Design review of a minibinder against a VapC family toxin

The target is a type II toxin-antitoxin system VapC family toxin from Ectothiorhodospiraceae.

Target sequence: MSSARRVYLDTGVLISAFRGEDELANRALEVLDDPDVCLVLSEYVRLEVLPKPIFHKNLSEERFLQEVIGVSECIESTREIRDQAFTLACTYYLNTIDALHVSAAIAAKVDEIITLENSTKPMCNVREIVVRSLRDAG

Starting binder sequence: SRLRREVENVVPKYPGLSMRIKARLFSLISEYDQADGRDSERAARLAAQIRQLIAETHRAEAAKQ

Backbone model:
Amino acid sequence: MSSARRVYLDTGVLISAFRGEDELANRALEVLDDPDVCLVLSEYVRLEVLPKPIFHKNLSEERFLQEVIGVSECIESTREIRDQAFTLACTYYLNTIDALHVSAAIAAKVDEIITLENSTKPMCNVREIVVRSLRDAG
Amino acid sequence: SRLRREVENVVPKYPGLSMRIKARLFSLISEYDQADGRDSERAARLAAQIRQLIAETHRAEAAKQ
């Protein structure tokens, strides 16, 4: 009996789903609306994506992002996640927020991370978990 | 605005409403709020688009019953 696929979303996927009118935005929305997907996010996603629309009073973007977060499993920050993020950043030369996302996704035991980043970016070289770029869905 | 309130009432009415429709509704109402009071022709077109999408949403969700 297969269960829903657990997917951790990079923040670019969320932003593209709201703003985009291109093929990447369509692919992002297909993931968000896939009935066989269980969305997994984290407090790091909230911290990365919500402050800008709140500061600029973009009520619509804020509401959309909160709708996605509200239907997602949200991983809290833990010391273990932060310690592993440090190791991942050292191993793969990840920036701070990408390291935290990868670490949170591993801790949540997701089936994959989905990103909009070009597959040449360091995040896509992580071997501990499947990272899939929507740019490669051709 | 009254139209923004209509959009915001549609979303909680259908808990299973797709993110594609939510993104479209919120994006359109954002453009409407920017045009309202500044570009009456654009605001009218956006309002019509929003009301049409709301009506289509009600029909599609009713069909799932």
């Amino acid at each position: 009996m297969s269960s829903a696929r657990r997917v951790y979303l990079d923040t670019g996927v969320l932003i593209s789903a709201f703003r985009g009118e291109d093929e990447l935005a369509n692919r992002a929305l297909e993931v968000l609306d896939d009935p066989d997907v269980c969305l997994v996010l984290s407090e790091y996603v909230r911290l990365e994506v919500l402050p800008k629309p709140i500061f600029h009073k973009n009520l619509s973007e804020e509401r959309f992002l909160q709708e996605v977060i509200g239907v997602s499993e949200c991983i809290e920050s833990t010391r273990e996640i932060r310690d592993q993020a440090f190791t991942l950043a050292c191993t793969y030369y990840l920036n701070t927020i990408d390291a935290l996302h990868v670490s949170a996704a591993i801790a949540a035991k997701v089936d994959e991370i989905i990103t909009l980043e070009n597959s040449t970016k360091p995040m896509c070289n992580v071997r501990e978990i499947v990272v899939r770029s929507l740019r490669d869905a051709g | 605005s009254r139209l923004r309130r209509e959009v915001e009432n549609v979303v909680p009415k259908y808990p299973g409403l797709s993110m594609r429709i939510k993104a479209r509704l919120f994006s359109l109402i954002s453009e409407y709020d920017q045009a309202d009071g500044r570009d009456s022709e654009r605001a009218a077109r956006l309002a019509a688009q929003i009301r049409q999408l709301i009506a289509e949403t009600h029909r599609a969700e009713a069909a799932k019953q």

All structures and binding outcomes here are computed, not measured.

1. Predicted affinity following R to Y at position 4 and M to F at position 19 turns out about unchanged, so the starting design remains the reference, the best so far. Binder Y4 trades a hydrogen bond with target S60 for contact with L59. On the binder's second helix, F19 keeps methionine's contacts with target L32, E67, V68 and V71 but loses F64, suggesting that a ring can cover much the same surface.

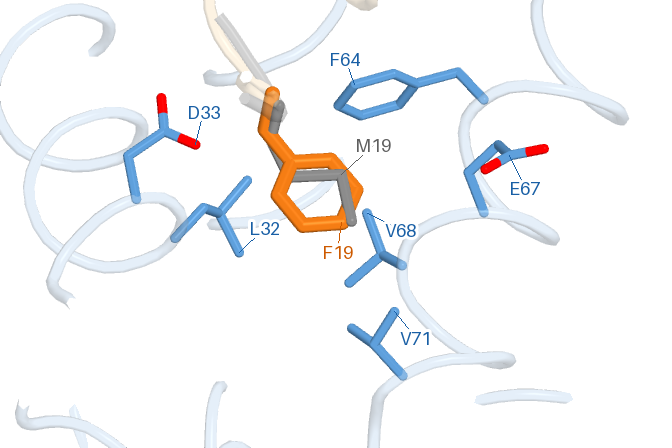
M to F at position 19 near target L32, F64, E67, V68 and V71, with the old side chain gray, the new one orange and target residues blue. The close-ups each come from a single predicted structure, whose polar contacts are dashed; a bond that most other predictions lack is treated as absent in the text.

2. Where K to T at position 22 and S to V at position 30 are made, modelled affinity falls sharply. Binder T22 still rests against target E67 but cannot form lysine's salt bridge, and V30 only grazes target F18 and S60. Binder F26 also loses its backbone hydrogen bond with target S60. Either replacement could be responsible.

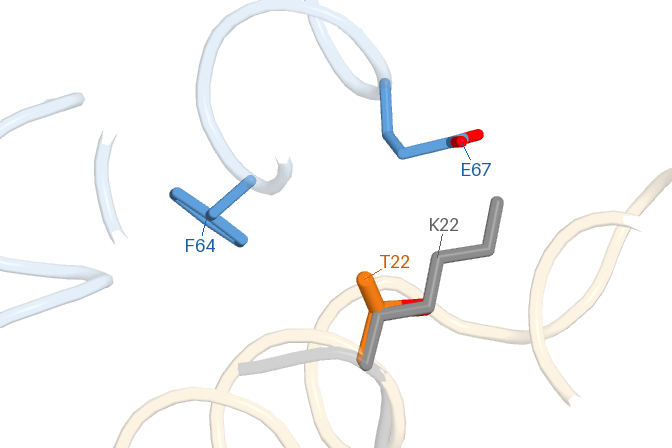
K to T at position 22, beside target F64 and E67.

3. For R to E at position 2 and S to T at position 27, predicted binding is steady. Binder position 2 has no lasting target contact with either charge. Binder T27 adds a hydrogen bond to the backbone of target F18, which serine only brushes, but the pair brings no clear benefit and is not kept.

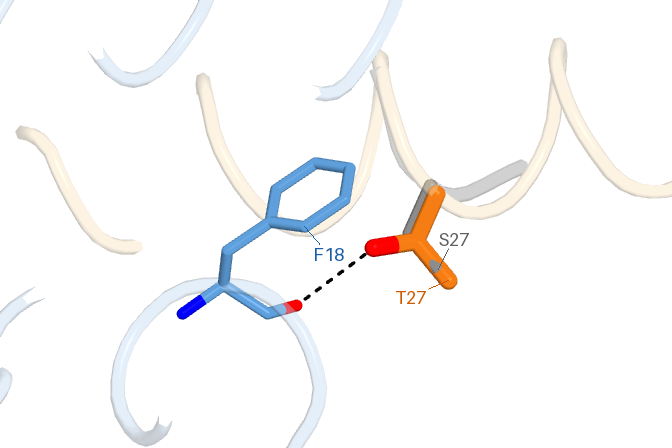
S to T at position 27, beside target F18.

4. Computed affinity following S to A at position 40 is essentially unchanged, and the reference stands. This site on the binder's third helix makes no stable target contact with or without the hydroxyl.

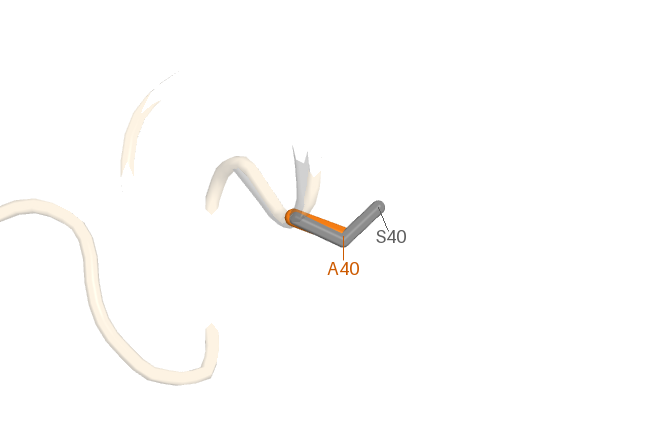
S to A at position 40, with no target residue close enough to draw.

5. Where R to F at position 20 is made, expected affinity drops steeply. Binder R20 hydrogen-bonds to target N26 and lies against L29. The ring keeps target L29 and adds E30, but has no donor for N26, while binder M19 loses target F64 and E67. Bulk seems a poor substitute for arginine's polar tip.

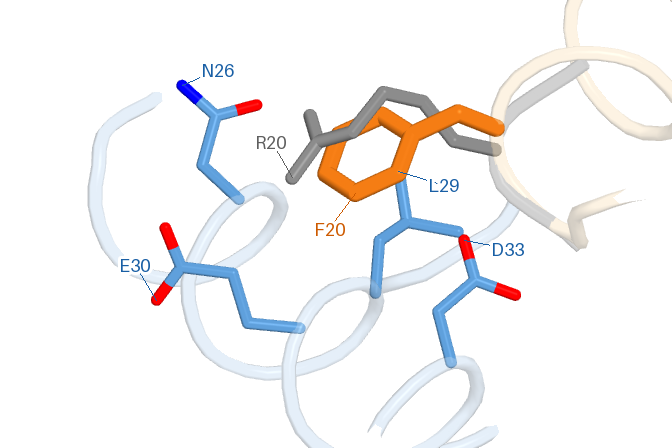
R to F at position 20, among target N26, L29, E30 and D33.

6. For R to Q at position 4 and K to R at position 22, modelled binding is lower. Binder Q4 gives up the hydrogen bond to target S60. Binder R22 preserves the salt bridge with target E67 but not lysine's packing there. Keeping that charge pair is not enough, though the cost cannot be assigned to one replacement.

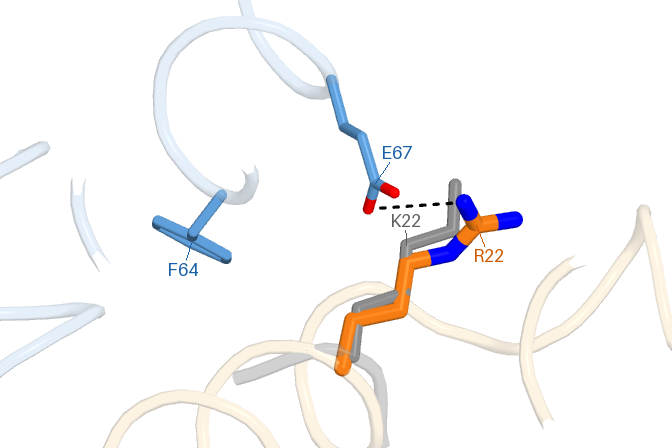
K to R at position 22, beside target F64 and E67.

7. Predicted affinity following F to Y at position 26 turns out much the same. Tyrosine retains the contacts with target S60, R63 and F64 and adds F18. The site appears to accept either ring, and the reference keeps phenylalanine.

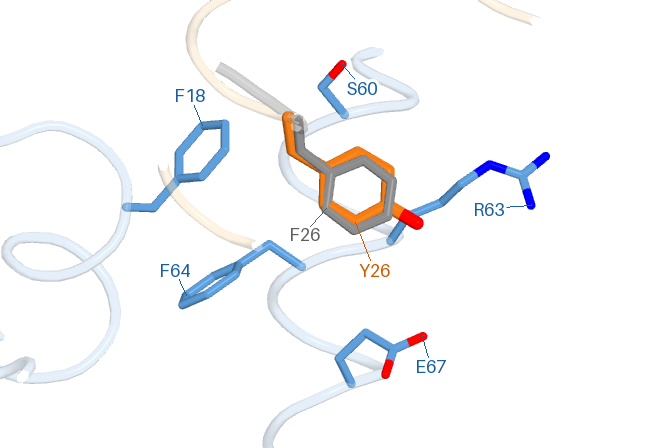
F to Y at position 26, among target F18, S60, R63 and F64.

8. Where E to L at position 8 and M to Q at position 19 are made, computed affinity falls far below the reference. Binder L8 gains packing against target R63, but Q19 loses target F64, E67, V68 and V71, touching only L32 and D33. A polar amide probably suits this largely hydrophobic patch poorly, although the two replacements are not separated.

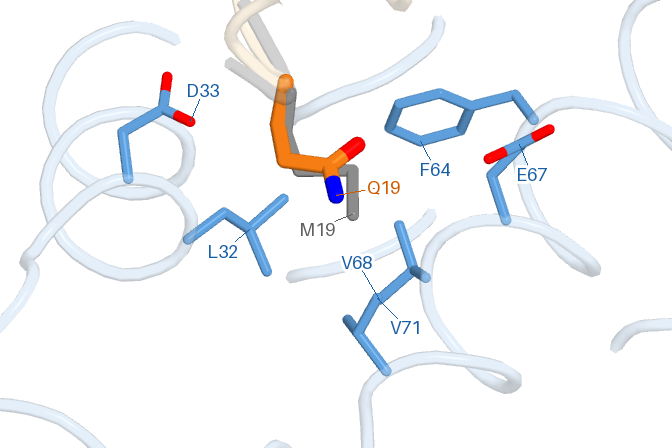
M to Q at position 19, near target L32, D33, F64, E67, V68 and V71.

9. For M to L at position 19, predicted binding is much lower. Leucine holds target L32, E67 and V68 but misses F64 and V71. The phenylalanine tolerated in trial 1 also misses target F64 yet reaches V71, which suggests that reach toward V71 matters as well as hydrophobicity.

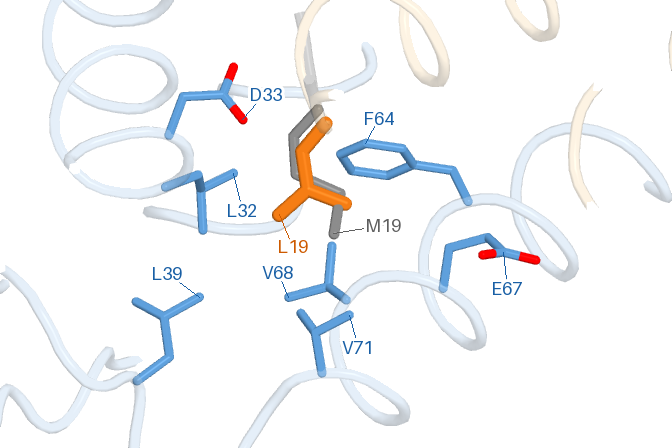
M to L at position 19, near target L32, F64, E67, V68 and V71.

10. Modelled affinity following K to I at position 22 and S to E at position 30 turns out higher, and this design becomes the reference. Binder S30 only skims target N58 and S60, whereas the longer, charged glutamate forms a salt bridge with target R19 and leans on S60. Binder I22 surrenders the bridge to target E67. The new charge pair plausibly outweighs the lost one, but this trial alone cannot divide the credit.

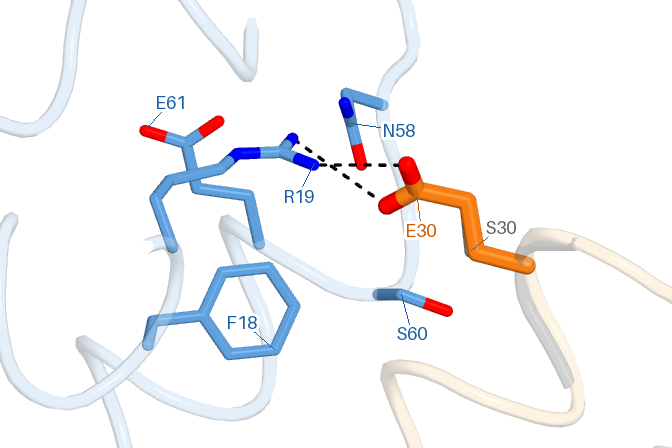
S to E at position 30, near target R19, N58 and S60.

11. Where I to Q at position 29 is made, expected affinity is preserved, and the reference is retained. Both side chains merely graze target S60. Nearby gains and losses may cancel, as binder F26 regains target F64 while binder M19 loses it.

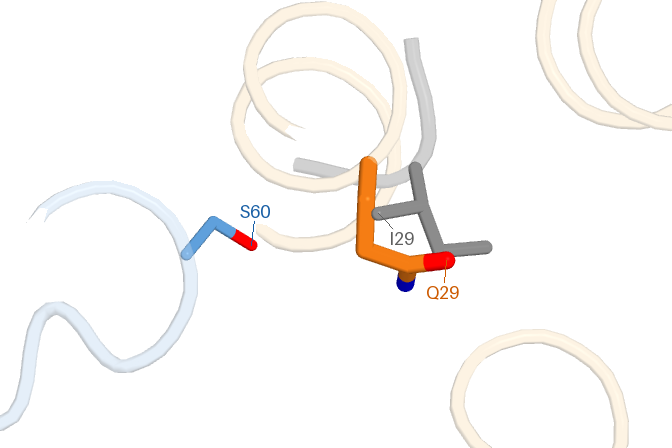
I to Q at position 29, beside target S60.

12. For E to I at position 30, computed binding is far lower. Isoleucine sits against target F18 and S60 but cannot pair with R19, and binder F26 loses its backbone hydrogen bond with target S60. This single replacement supports the inference that glutamate drives the gain in trial 10.

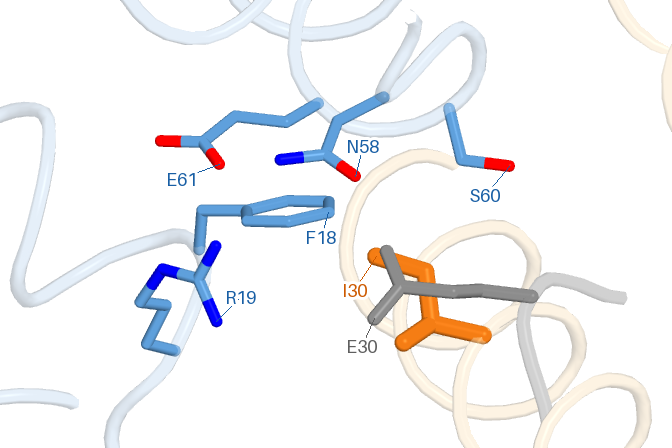
E to I at position 30, near target F18, R19 and S60.

13. Predicted affinity following L to I at position 46 stays level, so leucine remains. Neither isomer makes a lasting target contact from the binder's third helix.

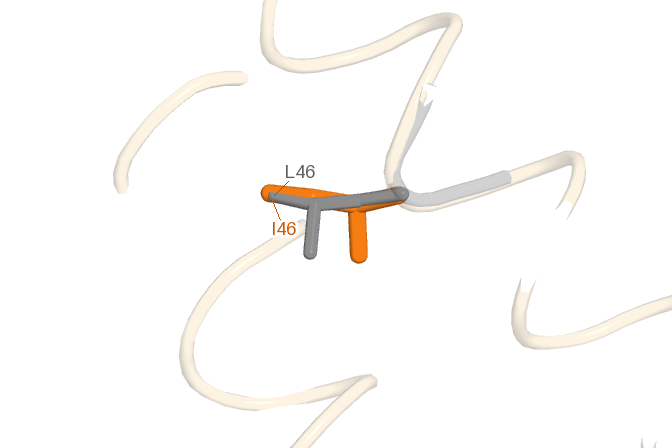
L to I at position 46, with no target residue close enough to draw.

14. Where P to D at position 12 is made, modelled affinity climbs, and the replacement joins the reference. Proline, on the binder's first helix, hardly meets target R63, while aspartate forms a salt bridge with it. That attraction apparently outweighs the like charge of nearby target E67, although removing proline from a helix could also contribute.

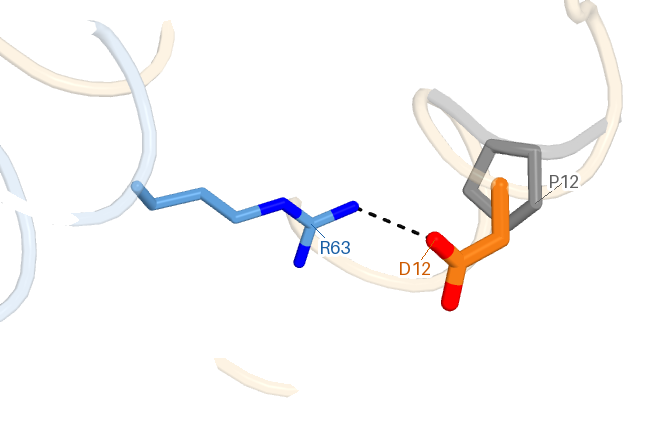
P to D at position 12, beside target R63.

15. For A to G at position 23, predicted binding holds steady, and alanine stays. Its methyl group rests on target F64, whereas glycine only brushes F18 and F64, so this small contact seems to contribute little.

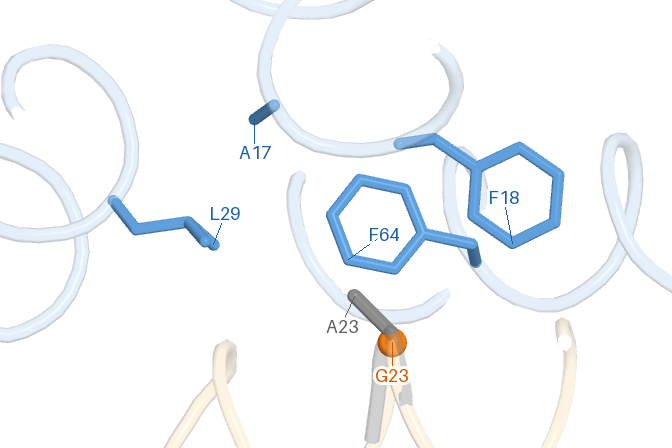
A to G at position 23, near target A17, F18, L29 and F64.

16. Computed affinity following R to L at position 20 turns out lower. The backbone hydrogen bond with target D33 survives, but the bond to N26 and the contact with L29 disappear. As with phenylalanine, a nonpolar side chain seems unable to do arginine's work.

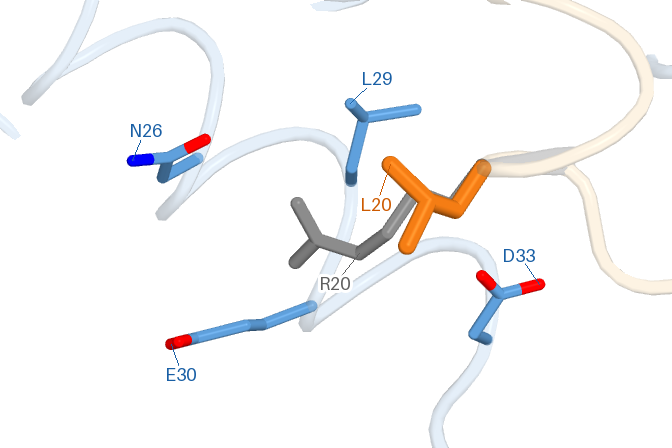
R to L at position 20, among target N26, L29, E30 and D33.

17. Where R to K at position 20 and E to D at position 30 are made, expected affinity declines. Binder K20 misses target N26 and L29, and binder D30 hydrogen-bonds to target S60 instead of pairing with R19. Both replacements conserve charge but shorten the side chain, suggesting that reach and geometry matter at one or both sites.

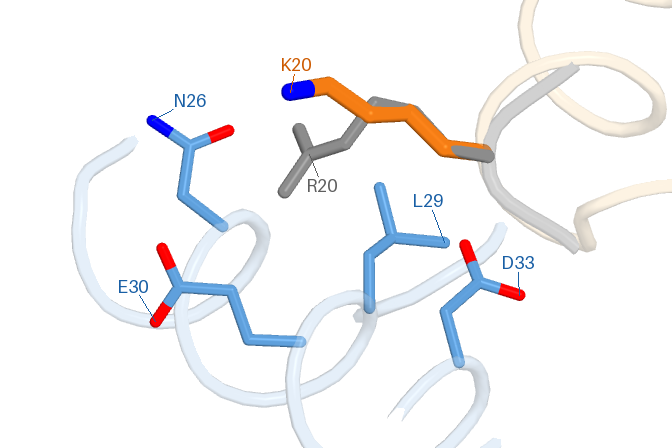
R to K at position 20, among target N26, L29, E30 and D33.

18. For D to R at position 12, modelled binding is about the same, and aspartate is kept. Binder R12 has no stable target contact, but binder E8 takes over the salt bridge with target R63. This handover, along with removal of the like charge near target E67, may explain why the reversal is tolerated.

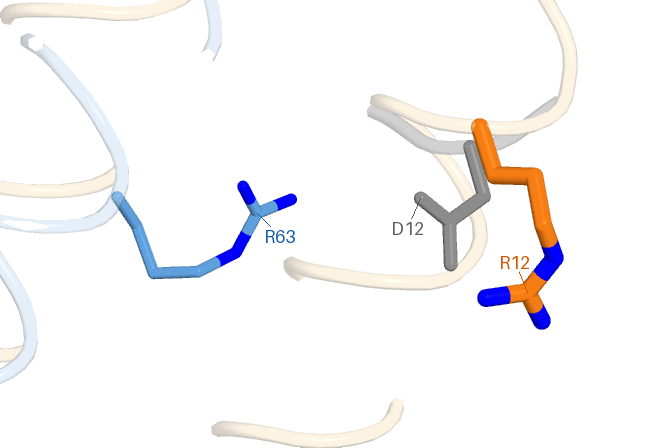
D to R at position 12, beside target R63.

The best design overall comes from trial 14 and is predicted to bind far better than the start. It carries P to D at position 12, K to I at position 22 and S to E at position 30.

Final binder sequence: SRLRREVENVVDKYPGLSMRIIARLFSLIEEYDQADGRDSERAARLAAQIRQLIAETHRAEAAKQ

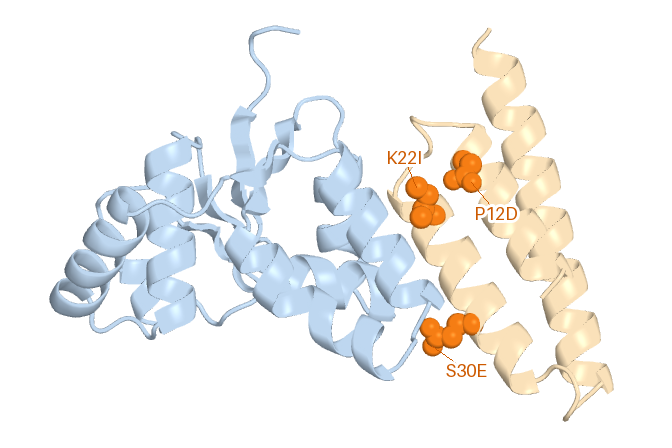
The final complex, with the target pale blue, the binder pale orange and side chains that differ from the start as orange spheres.

The predictions favor an interface carried mainly by the binder's second helix: a long hydrophobic side chain at position 19 spanning target L32, V68 and V71, arginine at 20 reaching target N26, and glutamate at 30 pairing with target R19. Either phenylalanine or tyrosine serves at binder position 26, against target S60 and R63. On the first helix, they favor an acid paired with target R63, from position 12 or apparently from 8 once proline 12 is gone. Binder position 22 need not be positive when 30 is glutamate. The predictions argue against leucine and probably glutamine at 19, nonpolar replacements at 20 or 30, and shortening those two charged side chains together.